Side-chain swaps in a minibinder against a LAGLIDADG homing endonuclease

The target is a bacterial homing endonuclease LAGLIDADG domain-containing protein.

Target sequence: MNTPPSIGWYLSGFSDGEGSFNVSLRQRPDHKLQWQVVLTFNVAQRDVTNLLLLQEHLQCGRLQRRSDGVHYFVVTNYVEIVEKVFPFFERFPFQSESKTKNFALFKQIAAIVYSGEHLARKGFMRIIELREKLNEGRGRKRKYEKQDVVEDFERILRNQTSDKQKLSA

Starting binder sequence: MSESRELIFEYDGRIYNLDLEGYIDSSYPDPLSPEALKQSAKDFLEDGGNVDIPTSDITLLALQ

Predicted starting complex, target first:
Amino acid sequence: MNTPPSIGWYLSGFSDGEGSFNVSLRQRPDHKLQWQVVLTFNVAQRDVTNLLLLQEHLQCGRLQRRSDGVHYFVVTNYVEIVEKVFPFFERFPFQSESKTKNFALFKQIAAIVYSGEHLARKGFMRIIELREKLNEGRGRKRKYEKQDVVEDFERILRNQTSDKQKLSA
Amino acid sequence: MSESRELIFEYDGRIYNLDLEGYIDSSYPDPLSPEALKQSAKDFLEDGGNVDIPTSDITLLALQ
Repeated sequence: MNTPPSIGWYLSGFSDGEGSFNVSLRQRPDHKLQWQVVLTFNVAQRDVTNLLLLQEHLQCGRLQRRSDGVHYFVVTNYVEIVEKVFPFFERFPFQSESKTKNFALFKQIAAIVYSGEHLARKGFMRIIELREKLNEGRGRKRKYEKQDVVEDFERILRNQTSDKQKLSA
Repeated sequence: MSESRELIFEYDGRIYNLDLEGYIDSSYPDPLSPEALKQSAKDFLEDGGNVDIPTSDITLLALQ
């Protein structure tokens, strides 16, 4: 996509103020599932105009609506995040210290996921540490401790190994 | 298949309309079961920036 610089800097300023880089940890009911690390870039607005402009110039992402009139622009595909979202905000960098820090933390987490290292204990632990820093200053405090997530991850890995040994025939 | 289903749910005093395309989780035996739909709603809410939402806080209202 050939983005004119005026549009690029406009969208960067808009995303600096309104955008969010999020890392979610998701677990499915299957005992064989690991914690999923889900990377998200999102922007919420009542006026859809800038969300459509983002979608056009990033060439990725979805729009969703809330019944009270708020729209969400969301990118959850990690290939699109790394190949489309990151280059855009590297070409038109954020100006705020907080968003610049959060973007850098988010990129470090994305690199661990991209390499597959998040599937091993060391990489997953690094993501938890980086995620703690990413979530500093975001609204409410967490509902559970970092140690609780770590203990649950280790329990799941042990159960997956045990289930494989029990089911091997 | 071009059919799109819409999940109506409530969380934290707000009502949401979720287009289920992209949020159907085939790891569930029935992806349209109440348990699976609450997970779909949770995934959407966390994509929007919420952190570690318990599914017990989500109330399903309708599937259209």

Every structure and every change in binding described here is a computed prediction, and none has been checked by experiment.

The first variant puts D19V in the binder's second strand. The starting design, our initial reference, has no reliable placement on the target, so D19 has no assignable partners. In this model, the swap appears to leave the binder worse at binding. The variant cannot be placed reliably either, so contacts offer no explanation.

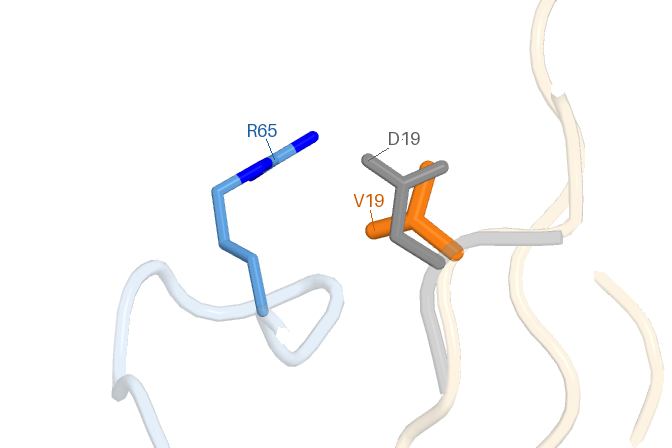
D19V near target R65, with the reference overlaid on the variant's pose (old side chain gray, new one orange, target residues blue). The close-ups each come from a single predicted structure, whose polar contacts are dashed; some don't hold up in repeat predictions, and the text doesn't count them.

Next come Q39H, D43E, F44Y and E46L together, all at binder helix positions without established contacts. Their predicted consequence for complex formation is a loss. The docking stays uncertain, and no single swap can be blamed.

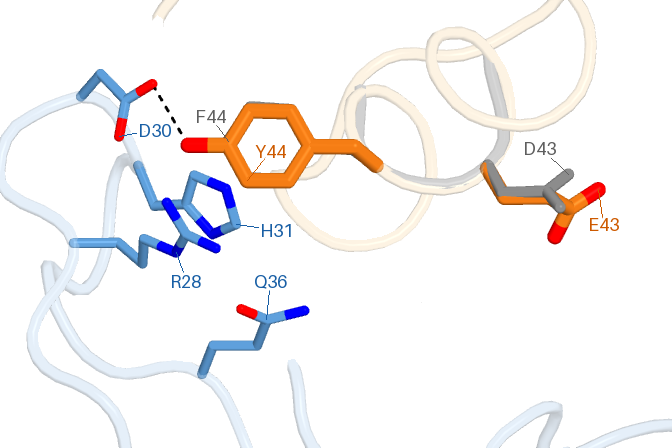
F44Y and D43E near target R28, D30, H31 and Q36, with the reference overlaid on the variant's pose.

Another variant combines N17E in the second strand, Y28E in a loop, and E46N and D47N in the helix, again with no known partners. The thing to know about this set is that it is predicted to weaken the interaction. It redistributes negative charge, but no trustworthy complex shows whether that matters.

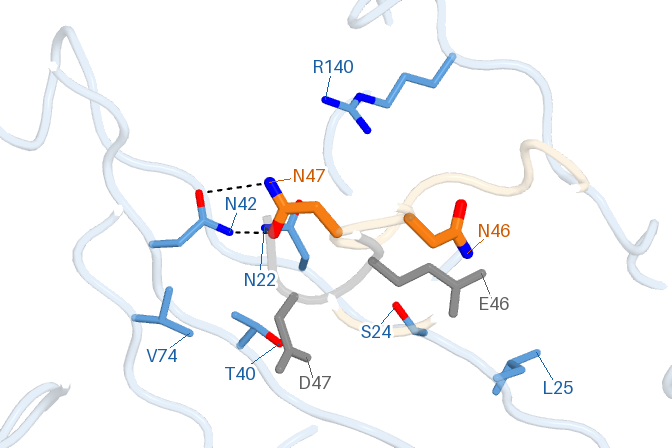
D47N and E46N with target N22, S24, L25, T40, N42, V74 and R140.

D43N replaces a helix aspartate, whose contacts are unresolved, with its neutral amide. The binder appears to bind less well in the model. Removing this charge does not settle it onto a site.

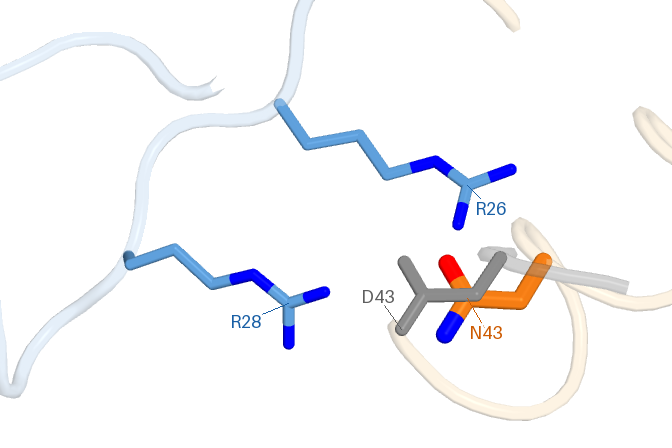
D43N with target R26 and R28.

D43I gives the same position a branched hydrophobic side chain. The computed result is a loss of binding, still without a dependable pose. Neither neutral replacement improves on aspartate, which hints that the charge is useful.

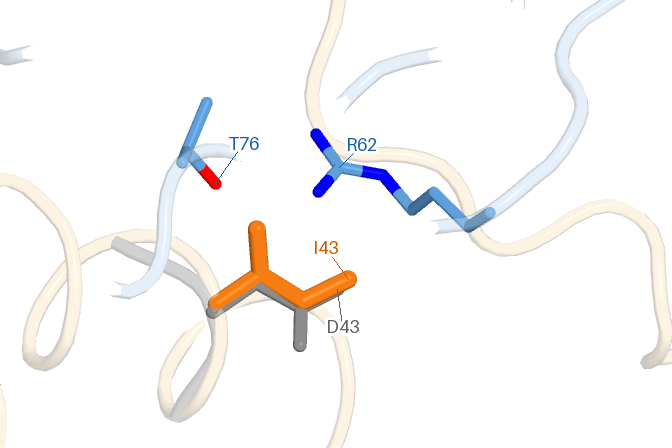
D43I near target R62 and T76, with the reference overlaid on the variant's pose.

Y23L trades a binder loop aromatic with no defined partners for a smaller aliphatic residue. This is expected to weaken the interaction. The binding geometry remains undetermined, and so does the cause.

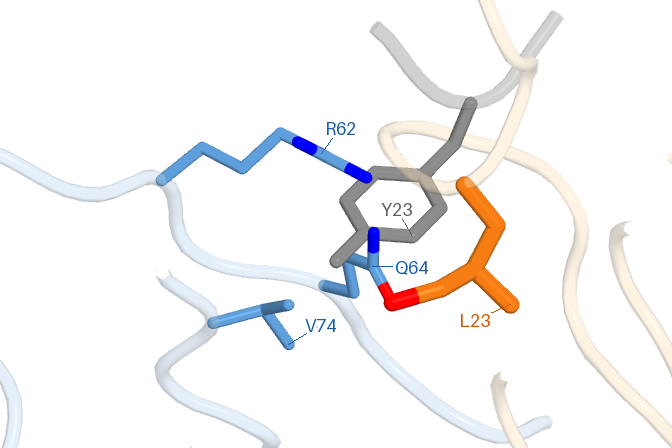
Y23L with target R62, Q64 and V74.

D47Y puts a large aromatic in place of a helix aspartate whose neighbors on the target are unknown. In this model, it leaves the binder worse at binding. No convincing complex emerges, and the starting design remains the reference.

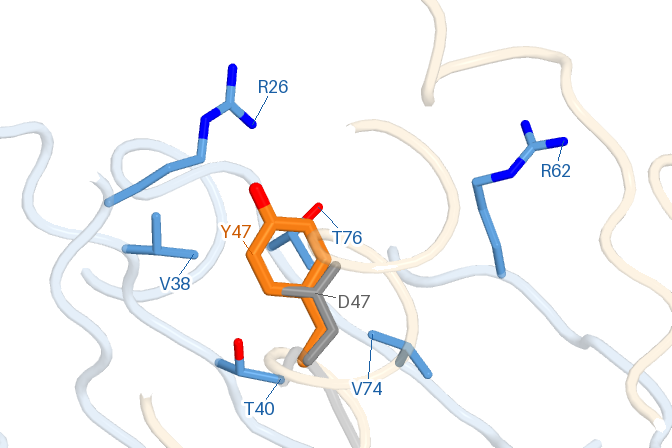
D47Y with target R26, V38, T40, R62, V74 and T76.

G48V adds a side chain at a helix glycine that has no assignable contacts. The predicted consequence is a large gain in binding, and this variant becomes the reference. The binder now takes a defined position, with V48 resting against N42 and Y72 on the target's strands. Valine probably supplies nonpolar surface to cover the tyrosine ring, and replacing a flexible glycine may also steady the helix.

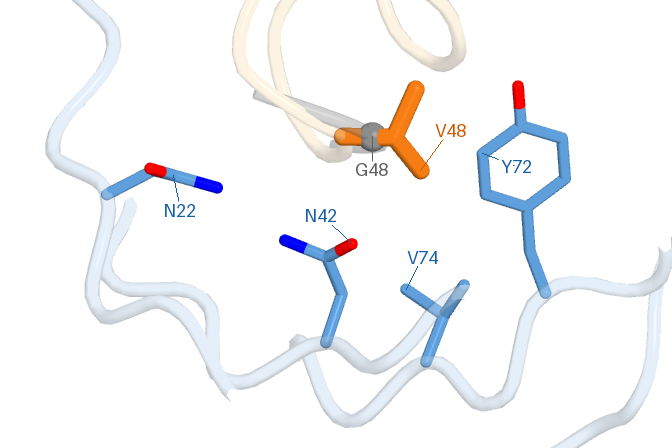
G48V with target N22, N42, Y72 and V74.

With V48 carried forward, L18M changes a second-strand leucine that lies against target Q64. The thing to know is that it weakens the modelled interaction. M18 only grazes Q64, and while binder R14 gains a salt bridge to target D68, the backbone of binder G49 loses its hydrogen bond to target R140. Branched leucine plausibly fits here better than the more flexible methionine.

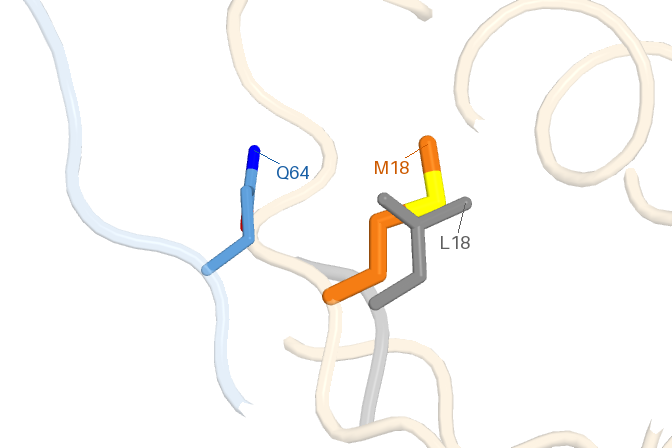
L18M with target Q64.

N17I alters the neighboring residue, which leans on target R65 and shares a backbone-to-backbone hydrogen bond with it. In this model, the binder appears better at binding, so the variant becomes the reference. I17 keeps both interactions and also reaches target S67. Beta-branched residues favor strands, so isoleucine may support the backbone pairing while covering more of the target.

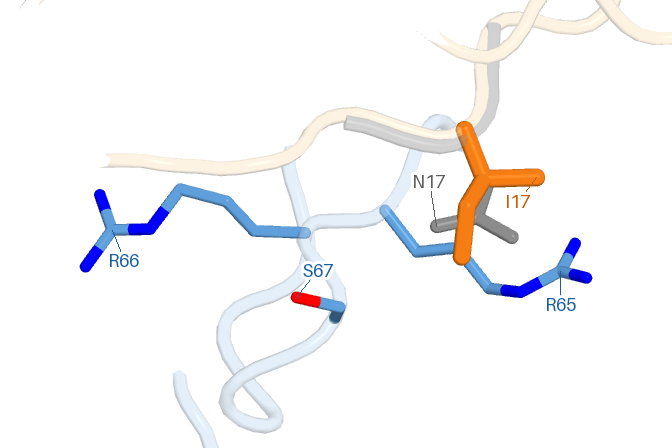
N17I with target R65, R66 and S67.

D52E lengthens a binder loop aspartate that forms a salt bridge with target R131 and sits against target K143 and Y144. The predicted effect on complex formation is essentially nil, and D52 stays. E52 keeps the salt bridge and the K143 contact but hydrogen bonds to the Y144 backbone in place of packing there, while binder N50 meets target R140. These exchanges seem to balance out.

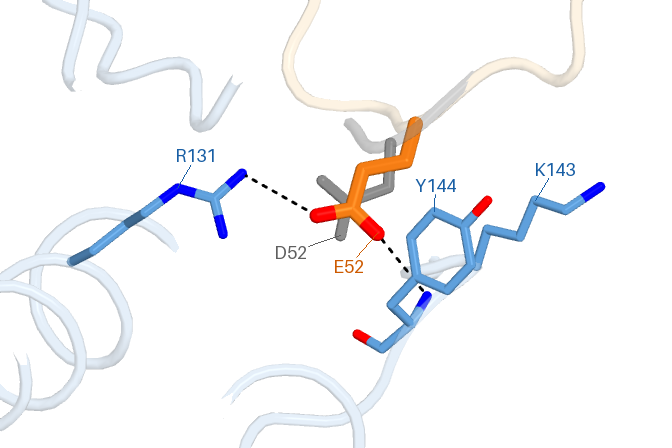
D52E with target R131, K143 and Y144.

R14T, E21W, D47Y and V48I arrive together. In the reference, strand residue R14 presses against the like-charged target R66, and loop residue E21 forms a salt bridge with target R62. In the helix, D47 pairs with target R26, hydrogen bonds to target N22 and T40 and touches target T76, while V48 covers target N42 and Y72. The combination is predicted to strengthen the interaction, and all four swaps enter the reference.

T14 still touches R66 without the charge repulsion, and W21 lies against R62. Y47 spreads over target S24, V38, T40 and T76, with its backbone hydrogen bonding to N22 and T40, and I48 keeps valine's partners. Elsewhere, binder D25 moves its salt bridge from target R28 to R26, and binder D52 gains target R142. Binder D43 loses its bridge to R28, and binder E46 loses a backbone hydrogen bond to S24. Broader packing and less repulsion could explain the gain, but no swap can be credited individually. D47Y alone was unfavorable in the starting design, so its effect may depend on its surroundings.

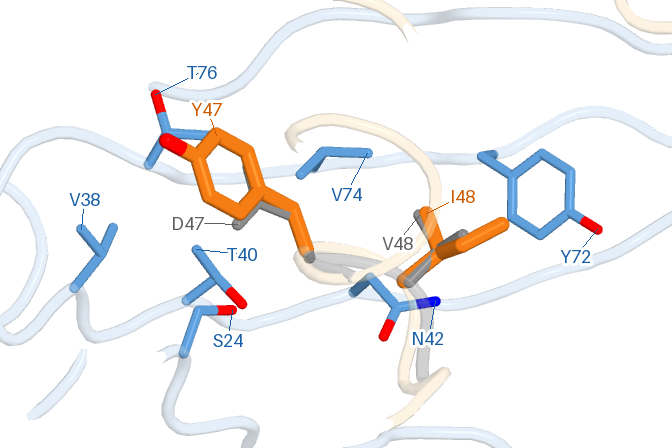
D47Y and V48I with target S24, V38, T40, N42, Y72, V74 and T76.

D52E returns on this reference, where the aspartate bridges to target R131 and lies along target R142, K143 and Y144. In this model, the binder appears no better or worse at binding, and D52 is again kept. E52 gives up those contacts and sits against the like-charged target E145. Binder I17 gains contact with target R66 and binder E46 regains its bond to target S24, while backbone hydrogen bonds from binder I15 to target S67 and from binder Y47 to target T40 disappear. The contacts do not readily explain the even result.

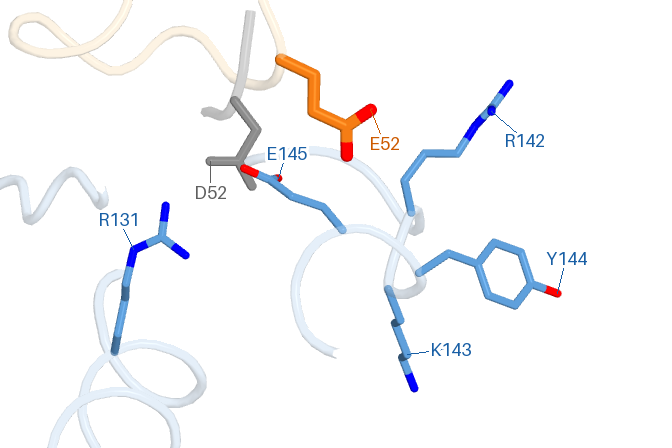
D52E with target R131, R142, K143, Y144 and E145.

Q39D, F44T, Y47L and I48T all change the binder helix. Q39 only brushes target R26, F44 rests on target Q64 and Y72, Y47 covers the target patch around T40, and I48 meets target N42 and Y72. The computed consequence is a large loss of binding. The binder no longer has a credible placement, probably because three packing side chains shrink at once, though the swaps' separate effects are unknown.

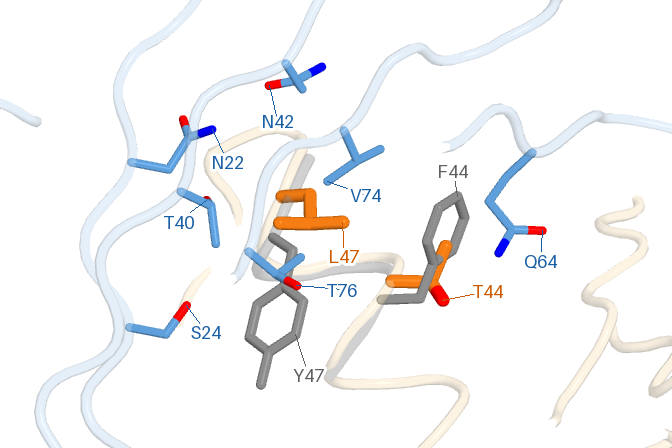
Y47L and F44T near target N22, S24, T40, N42, Q64, V74 and T76, with the variant overlaid on the reference's pose.

Q39L changes only that helix glutamine, with its glancing contact to target R26. The swap is expected to weaken the interaction. L39 finds no lasting partner, binder D52 loses target R142, and binder E46 picks up its backbone bond to target S24. A polar residue may suit this peripheral spot better, although the contacts give no clear cause.

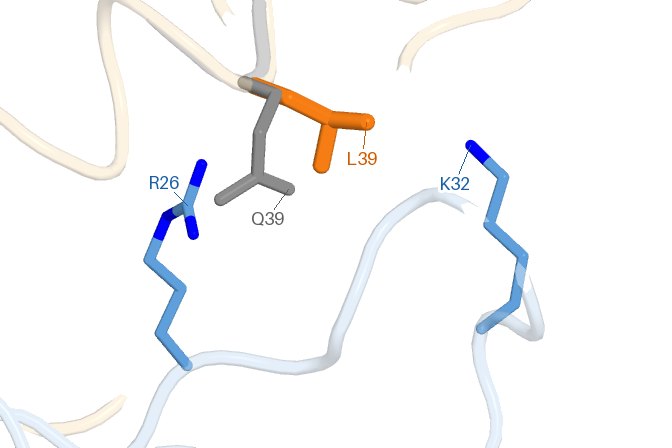
Q39L with target R26 and K32.

E46T replaces a helix glutamate that only skims target N22, S24 and L25. In this model, it leaves the binder far worse at binding. The binder docks differently, with the T46 backbone hydrogen bonding to target Q64. Such light original contacts do not explain the drop, but threonine's lower helix preference or the lost charge may disturb how the helix sits.

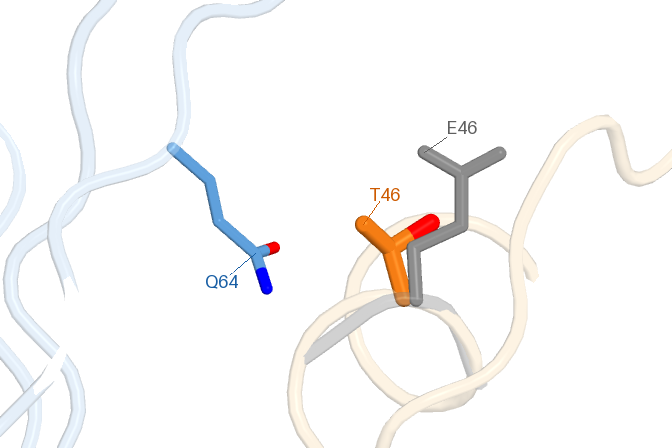
E46T near target Q64, with the reference overlaid on the variant's pose.

The best design overall carries R14T, N17I, E21W, D47Y and G48I, the last by way of valine. It is predicted to bind far better than the start, with a confidently modelled interface.

Final binder sequence: MSESRELIFEYDGTIYILDLWGYIDSSYPDPLSPEALKQSAKDFLEYIGNVDIPTSDITLLALQ

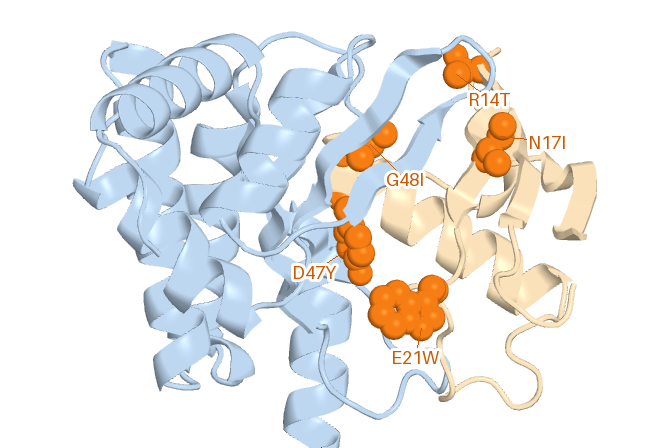
The final complex, with the target pale blue, the binder pale orange and side chains that differ from the start as orange spheres.

The predictions favor a binder that lays bulky helix side chains across the target's strands. The clearest case is a branched hydrophobic residue at binder position 48, against target N42 and Y72. Beside it, aromatic F44 covers target Q64 and Y72, and aromatic Y47 covers target S24, V38, T40 and T76, though support for both comes from combined swaps.

They also favor backbone pairing of binder I15 and I17 with target S67 and R65, with isoleucine preferred to asparagine at 17 and leucine to methionine at 18. In the best model, uncharged T14 and W21 lie against target R66 and R62. Binder acids meet other target arginines: E6 pairs with R65, D25 and D43 with R26, and D52 with R131, although glutamate does about as well at 52. The predictions argue against glycine at 48, shrinking the helix's packing residues together, leucine at 39 and threonine at 46, even though the original residues at those last two positions hardly contact the target.